Reshaping a nanobody against the sulfur carrier ThiS

A binder for this site on ThiS must meet three kinds of chemistry at once: a strand whose backbone offers hydrogen bonds, nonpolar side chains that can be buried, and arginines and glutamates that are costly to strip of water. The target, from Thermodesulfobacteriota, carries sulfur in thiamine biosynthesis. All structures and binding outcomes here are computational estimates, and none has been measured.

Target sequence: MPSIVFNAFGFLQDECRKRNIPYQEARIEVPDGETVSGLLARLGIPEDIVEGVFINGRIMPFSTVLKDNDRVALVPPGTPGPHRFLLGISTCKQRS

Starting nanobody: QVQLQESGGGLVQAGGSLRLSCAVSGSIFSIISMGWYRQAPGKQREFVASILSSGLKYYRDSVKGRFTISRDNAKNTVYLQMNSLKPEDTAVYYCNAFVTTRSSPGRIKTYWGQGTQVTVSS

Co-folded model of the target and the binder:
């Protein structure tokens, strides 16, 4: 069963907090073949409040199938400029 | 440790009804969602229904209007009321729980029941 590392940013942290979802380096076990869309549904996070997802430092479609040890970061709408997407979890951990 | 105990499966004629139950026990901090999956012989396990802690419900399209998921929070038990059953609903039904535990508060774990057989004869 795949296990991913999850982070949420901005107001998505508040959304996670009220759902009792850990959102800082949280390890989440998912079924084989689970997509980002499936994960959001299981967490109860509406897709329309998530501007994008980074997987291992790259912006990816919500249809992407999650793999073991994927680093998944959720970014909310209204995040200024594309540079904020690049400053998430991926730049701190992905390329080294 | 978290355990899921399923019950309520059996043999029923087409058009009939069954009610599945799944009780969750163990060291649980929070239940994020609970649900049901099913697996017919030679097929992949497929999503059937889920219920979030908020009470929000999701259904596979083919069961919408016939199946109802519900939850008794006092008993940590989820139910699947299955009405108007068809032979294509024949499968092993698995309870699923998406939870955080007190021993691993920074993790969300997925637990599965052992499965309960539902057989719908024509």
């Amino acid at each position: 069963m795949p296990s991913i590392v999850f982070n949420a940013f901005g107001f998505l942290q508040d959304e996670c907090r009220k759902r009792n979802i850990p959102y800082q380096e949280a390890r989440i076990e998912v079924p084989d073949g689970e997509t980002v869309s499936g994960l959001l549904a299981r967490l109860g996070i509406p897709e329309d409040i998530v501007e994008g997802v980074f997987i291992n430092g790259r912006i990816m479609p919500f249809s992407t199938v999650l793999k073991d040890n994927d680093r998944v970061a959720l970014v909310p709408p209204g995040t200024p400029g594309p540079h904020r997407f690049l400053l998430g979890i991926s730049t701190c951990k992905q390329r080294s | 440790q978290v355990q899921l105990q399923e019950s309520g499966g059996g043999l029923v004629q087409a058009g009939g009804s069954l009610r599945l139950s799944c009780a969750v026990s163990g060291s649980i901090f929070s239940i994020i969602s609970m649900g049901w999956y099913r697996q017919a012989p030679g097929k992949q396990r497929e999503f059937v229904a889920s219920i979030l802690s908020s009470g929000l419900k999701y259904y596979r399209d083919s069961v919408k209007g016939r199946f109802t998921i519900s939850r008794d929070n006092a008993k940590n038990t989820v139910y699947l009321q299955m009405n108007s059953l068809k032979p294509e609903d024949t499968a092993v039904y698995y309870c699923n729980a998406f939870v955080t535990t007190r021993s691993s508060p920074g993790r969300i774990k997925t637990y599965w029941g052992q499965g309960t057989q539902v057989t719908v004869s024509s």

Residues are numbered sequentially along each chain, without an antibody numbering scheme. Initially, the nanobody's CDR3 loop pairs with the target's backbone at Arg27 and Glu29, while several nanobody side chains surround the target's Arg42. Substitutions are always in the nanobody, and each design is compared with the baseline, the best sequence so far.

Design 1. Aspartate goes in place of Ile32, which packs from CDR1 against the target's Leu43, and tyrosine in place of Gly106, a CDR3 backbone partner of the target's Arg27. Taken together, they appear to disfavor binding strongly. No reliable complex emerges. A charge beside leucine or a bulky ring at the strand pairing could be responsible.

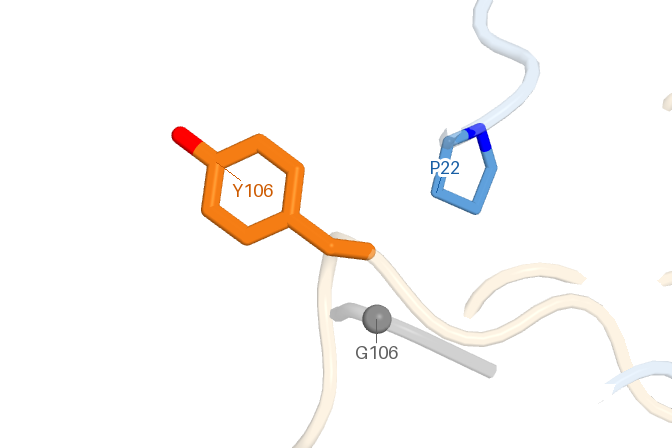
Tyrosine in place of Gly106, overlaid on the earlier pose near the target's Pro22, with the old residue gray, the new orange and the target blue. Dashes in these pictures mark polar contacts in a single prediction; the discussion ignores those that don't recur across predictions.

Design 2. Three CDR3 neighbors change: leucine in place of Ile108, valine in place of Lys109 and glutamine in place of Thr110. Ile108 pairs with the target's strand and touches its Pro22 and Ile28, Lys109 lies against its Glu29, and Thr110 hydrogen-bonds to its Glu29 and Arg42. What is modeled here appears to impair binding severely. The placement is uncertain, perhaps because losing two β-branched residues, which favor extended backbone, weakens the pairing.

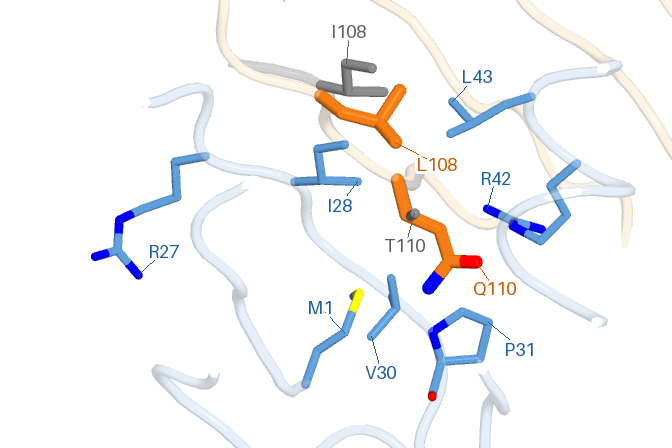
Leucine in place of Ile108 and glutamine in place of Thr110, overlaid on the earlier pose near the target's Ile28 and Arg42.

Design 3. Asparagine goes in place of Gly106, the backbone partner of the target's Arg27, and valine in place of Lys109, beside its Glu29. This sequence is predicted to bind more tightly and becomes the baseline. Asn106 keeps the pairing, adds hydrogen bonds to the target's backbone at Gln24 and Glu25, and rests on its Ala26. Val109 still touches Glu29. The added bonds and valine's preference for strands may both help.

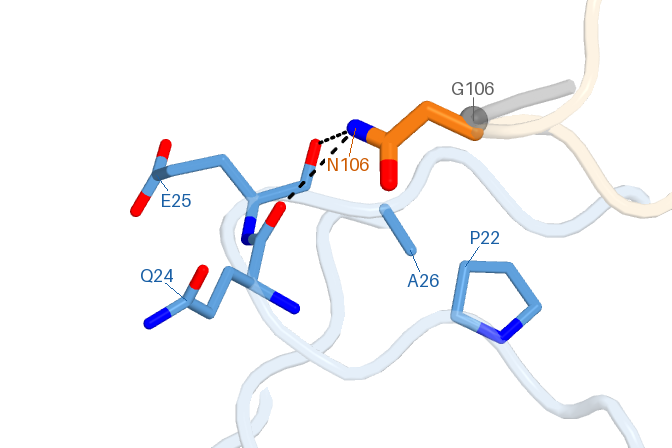
Asparagine in place of Gly106, with the target's Gln24, Glu25 and Ala26.

Design 4. This design has proline in place of CDR1's Ser33 and, in CDR2, isoleucine in place of Leu52 and alanine in place of Tyr58. On the target, Ser33 grazes Arg42, Leu52 touches Arg42 and Gly44, and Tyr58 touches Ala41. Collectively, the substitutions appear to disfavor binding heavily. No dependable arrangement is found. Proline may distort its loop, and alanine removes a packing ring.

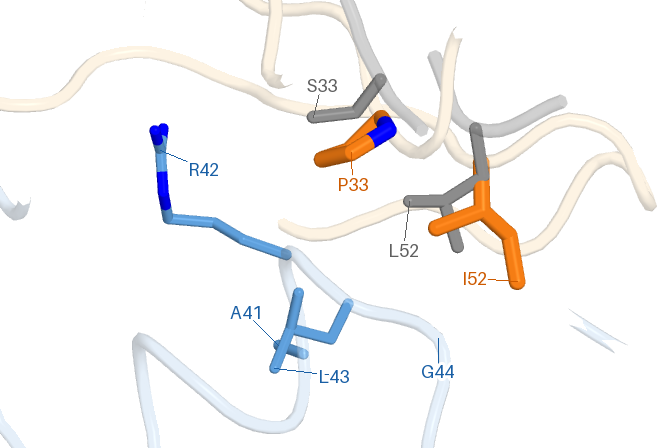
Isoleucine in place of Leu52 and proline in place of Ser33, near the target's Arg42 and Gly44.

Design 5. Leucine goes in place of Tyr58, against the target's Ala41, and histidine in place of Thr110, which touches its Met1 and bonds to its Glu29 backbone. The modeled pair appears to impair binding greatly, leaving the nanobody's position unresolved. Histidine may fit poorly where threonine sits, though the lost tyrosine could also matter.

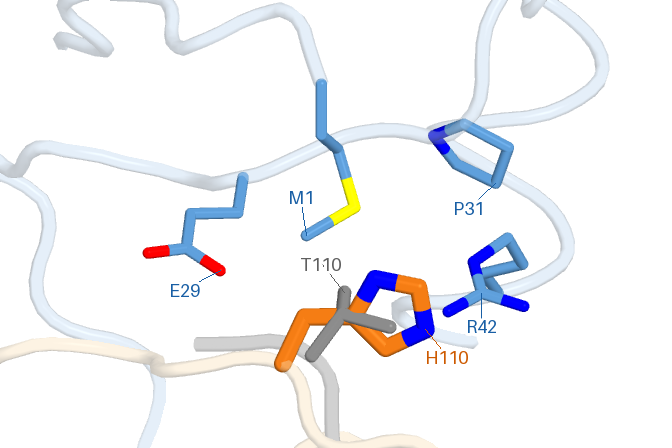
Histidine in place of Thr110, overlaid on the earlier pose near the target's Met1, Glu29 and Arg42.

Design 6. In CDR3, tryptophan goes in place of Asn96, now only brushing the target's Arg42, and isoleucine in place of Thr100, against its Pro22. The resulting sequence is expected to bind more tightly and becomes the baseline. Trp96 packs against Arg42, while Ile100 only skims the target's Asn20 and Pro22. An indole suits arginine's long chain and flat cationic tip, making tryptophan the likelier contributor, although it is not tested alone.

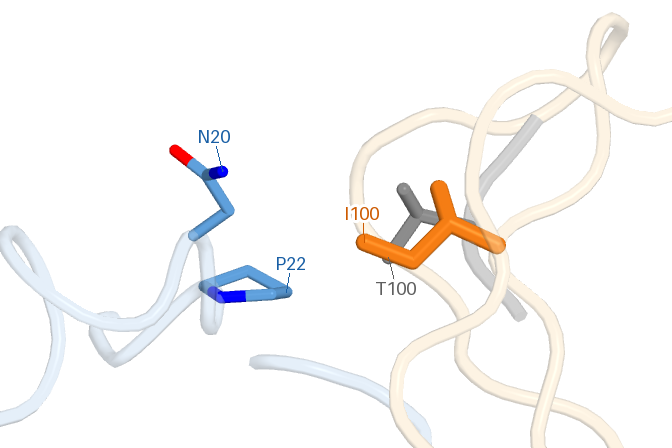
Isoleucine in place of Thr100, with the target's Asn20 and Pro22.

Design 7. The substitutions are threonine in place of Leu52, phenylalanine in place of Tyr58 and glutamine in place of Thr110. The old residues respectively touch the target's Gly44, graze its Ala41, and bond to its Glu29 backbone and Arg42. Taken as a set, the changes appear to disfavor binding strongly. Phe58 spreads over the target's Ala41, Gly44 and Pro46, but Thr52 makes little contact and the nanobody's Ile32 leaves Leu43. Gln110 still reaches Arg42, yet bonds to Glu29 only through its own backbone. Losing threonine's side-chain bond there may be costly.

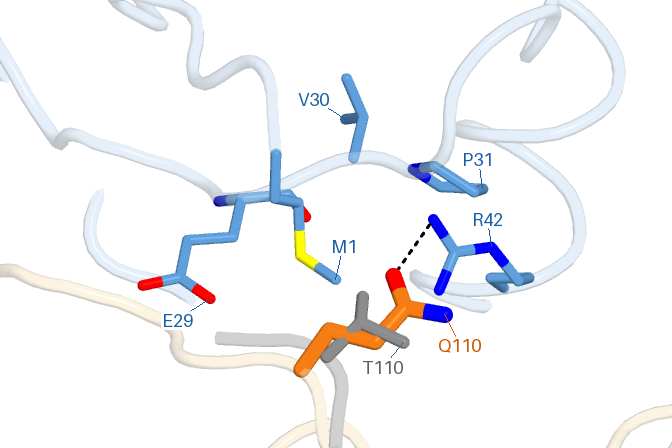
Glutamine in place of Thr110, with the target's Glu29 and Arg42.

Design 8. Phenylalanine in place of Tyr58, which grazes the target's Ala41, accompanies leucine in place of Ile108 and glutamine in place of Thr110, both bonded to the target's strand. In the model, this trio appears to impair binding severely. No convincing complex forms, which again suggests a sensitive strand pairing.

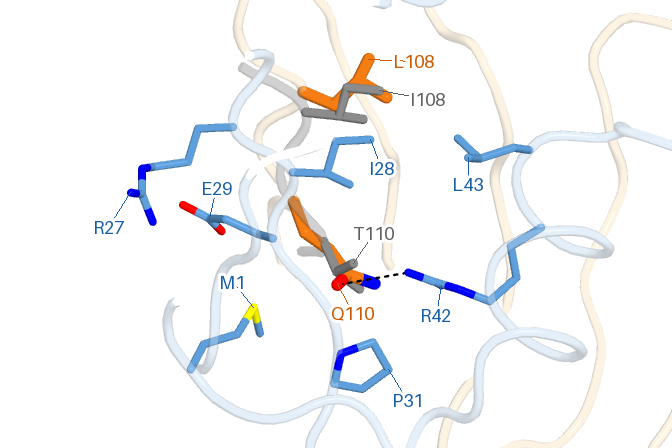
Leucine in place of Ile108 and glutamine in place of Thr110, near the target's Arg27, Ile28 and Glu29.

Design 9. Phenylalanine goes in place of Tyr58, at the edge of the target's Ala41, and asparagine in place of Trp96, against its Arg42. The sequence containing both is predicted to bind far more loosely. Phe58 and Asn96 each make only glancing contact, so the lost indole packing is the more evident explanation.

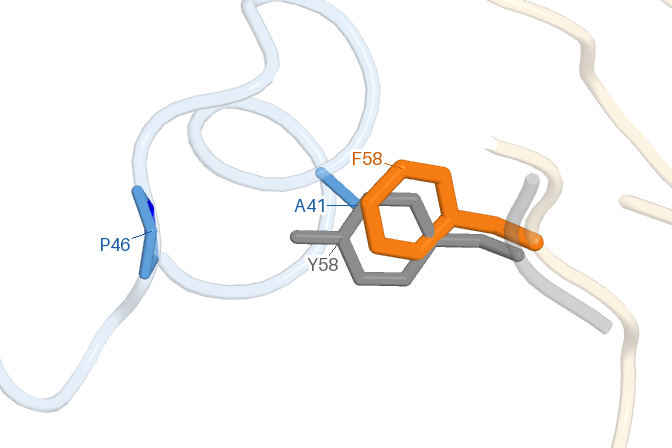
Phenylalanine in place of Tyr58, with the target's Ala41 and Pro46.

Design 10. Leucine goes in place of CDR3's Phe98, which contacts the target's Ile28, Leu39, Arg42 and Leu43, and glutamine in place of Thr110, bonded to its Glu29 and Arg42. Together they appear to disfavor binding sharply, and no trustworthy structure results. Nonpolar packing and a neighboring polar anchor may both suffer.

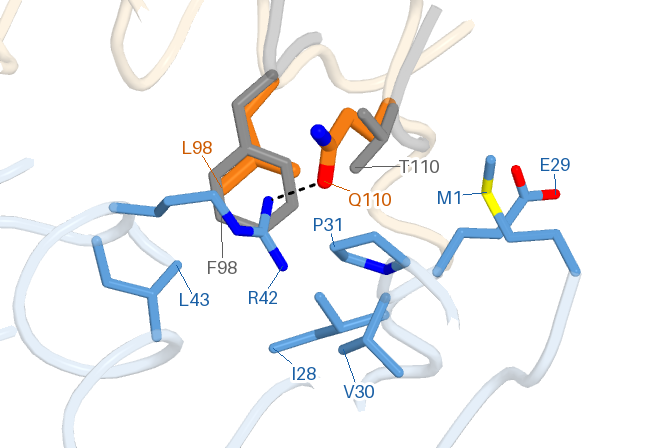
Leucine in place of Phe98 and glutamine in place of Thr110, near the target's Ile28, Arg42 and Leu43.

Design 11. Only leucine in place of Ile108 and glutamine in place of Thr110 are introduced, at residues that grip the target's Arg27–Glu29 segment. As modeled, they appear to impair binding greatly, again without a settled complex. This pair suffices for a large predicted loss without the third substitution of design 2 or 8.

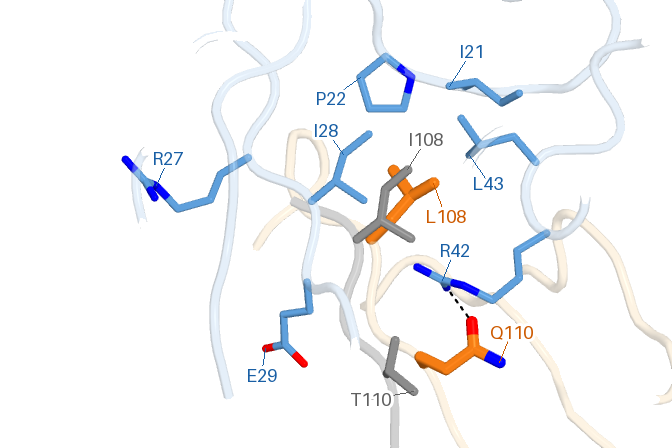
Leucine in place of Ile108 and glutamine in place of Thr110, near the target's Pro22, Ile28 and Glu29.

Design 12. Asparagine goes in place of Trp96, against the target's Arg42, and leucine in place of Phe98, beside its Arg42 and Leu43. This sequence is expected to bind much more loosely and cannot be placed with assurance. Removing both rings probably leaves too little surface against the target's helix.

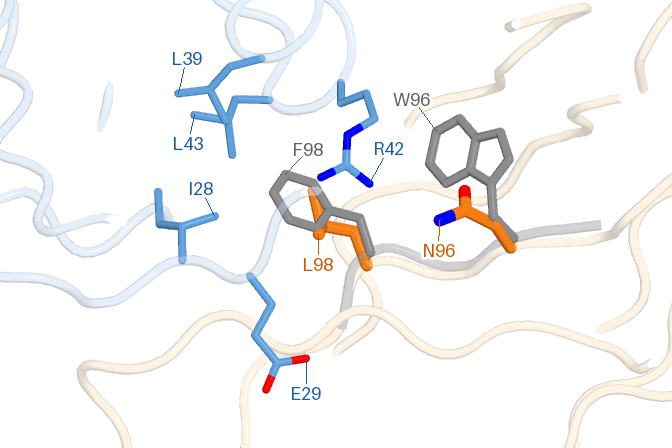
Leucine in place of Phe98 and asparagine in place of Trp96, near the target's Leu39, Arg42 and Leu43.

Design 13. Threonine goes in place of Leu52, on the target's Gly44, and phenylalanine in place of Tyr58, near its Ala41. Methionine goes in place of Phe98, amid its Ile28, Leu39, Arg42 and Leu43. Taken together, they appear to favor binding, giving a new baseline. Thr52 contributes little contact and Met98 retains only Arg42 and Leu43, but Phe58 covers the target's Ala41, Gly44, Ile45 and Pro46. The nanobody's framework Tyr37 gains the target's Pro31 and Glu34, and Ile32 shifts from the target's Leu43 to Ile21. Flexible methionine may allow this reseating. Design 7 shares both CDR2 substitutions, so their value seems to depend on position 98, position 110 or both.

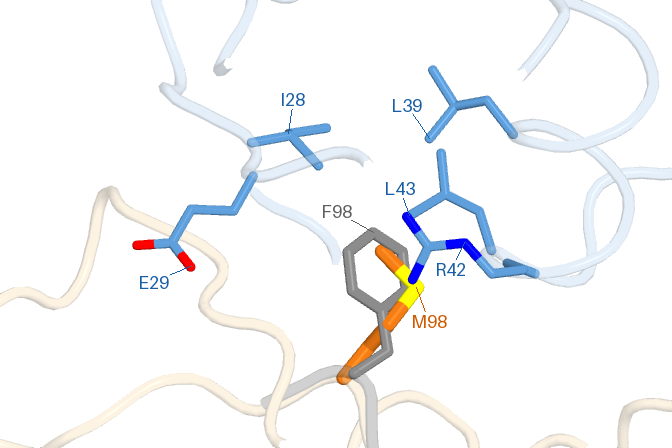
Methionine in place of Phe98, with the target's Ile28, Leu39, Arg42 and Leu43.

Design 14. Leucine goes in place of Met98, against the target's Arg42 and Leu43, and threonine in place of CDR3's Arg107, which lies along the like-charged target Arg27 and forms a salt bridge with Glu29. The modeled pair appears to impair binding. Leu98 keeps the same partners and Thr107 still touches Arg27, but the salt bridge disappears. That attraction may outweigh the repulsion between arginines.

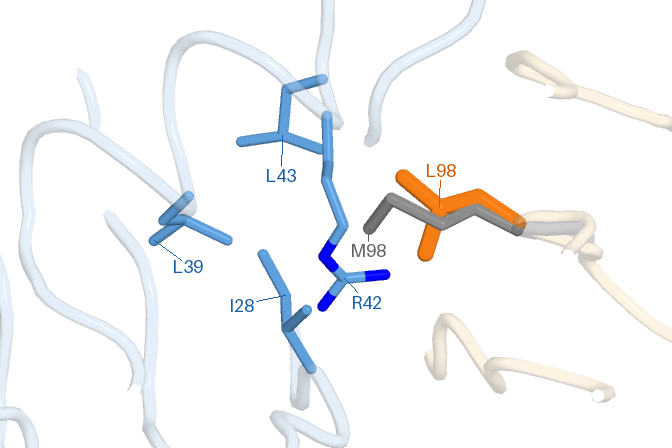
Leucine in place of Met98, with the target's Arg42 and Leu43.

Design 15. Threonine goes in place of Met34, a CDR1 residue without steady target contact, asparagine in place of Trp96, against the target's Arg42, and leucine in place of Ile108, on its strand. This sequence is predicted to bind far more loosely. Thr34 stays out of the interface, Leu108 preserves isoleucine's contacts, and Asn96 hydrogen-bonds to Arg42. However, the nanobody's Ile32, Phe47 and Phe58 lose the target's Ile21, Arg42 and Ile45, respectively. Removing the indole or disturbing the nanobody's core at position 34 could loosen the fit.

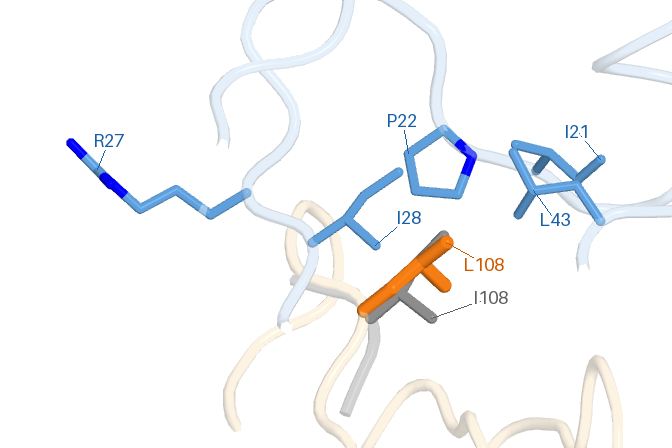
Leucine in place of Ile108, with the target's Pro22, Arg27 and Ile28.

Design 16. Asparagine goes in place of Trp96, against the target's Arg42, and threonine in place of Arg107, salt-bridged to its Glu29. In combination, they appear to disfavor binding. Asn96 bonds to Arg42 and Thr107 touches Arg27, but the bridge is gone, and the nanobody's Tyr37 loses the target's Glu34 and Arg42. Fresh packing on the target's Met1 and Leu43 apparently does not compensate.

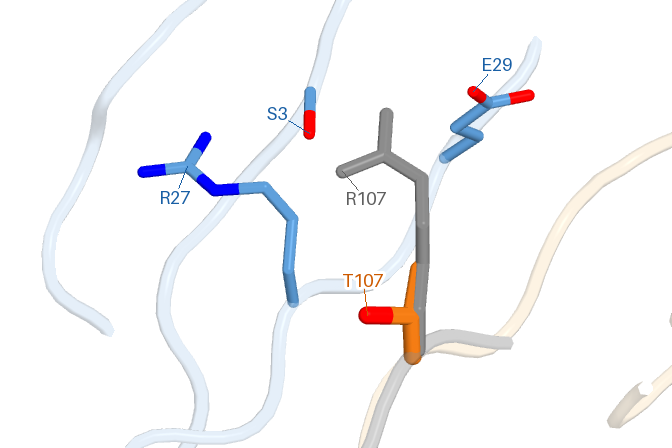
Threonine in place of Arg107, with the target's Arg27 and Glu29.

The best overall is design 13, which also carries the substitutions of designs 3 and 6. It is predicted to bind far better than the starting nanobody, with a confidently modeled interface.

Final nanobody: QVQLQESGGGLVQAGGSLRLSCAVSGSIFSIISMGWYRQAPGKQREFVASITSSGLKFYRDSVKGRFTISRDNAKNTVYLQMNSLKPEDTAVYYCWAMVITRSSPNRIVTYWGQGTQVTVSS

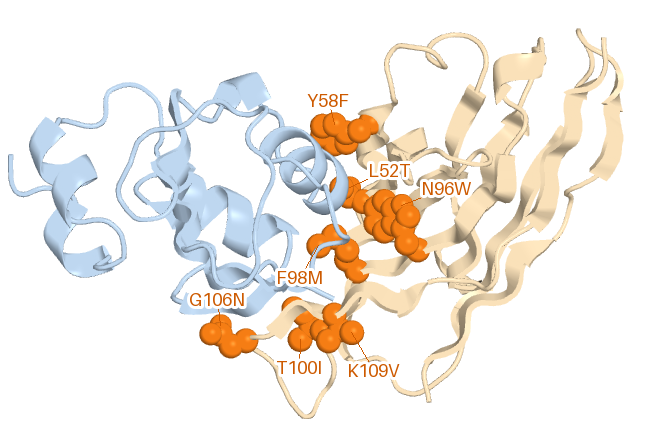
The final complex, with the target pale blue, the nanobody pale orange and side chains that differ from the start as orange spheres.

The predictions favor a CDR3 that pairs with the target's Arg27–Glu29 strand. On the nanobody, that means asparagine at 106 to reach more backbone, arginine at 107 for Glu29, and β-branched residues at 108 to 110, ending in a hydrogen-bonding threonine. Around the target's Arg42 and Leu43, they favor tryptophan at 96 and flexible, nonpolar methionine at 98, with phenylalanine at 58 covering the target's Ala41 and Gly44–Pro46. They discourage glutamine or histidine at 110, asparagine at 96, threonine at 107, and leucine at 98 or 108. Because every design changes several residues, these preferences are inferred from combinations.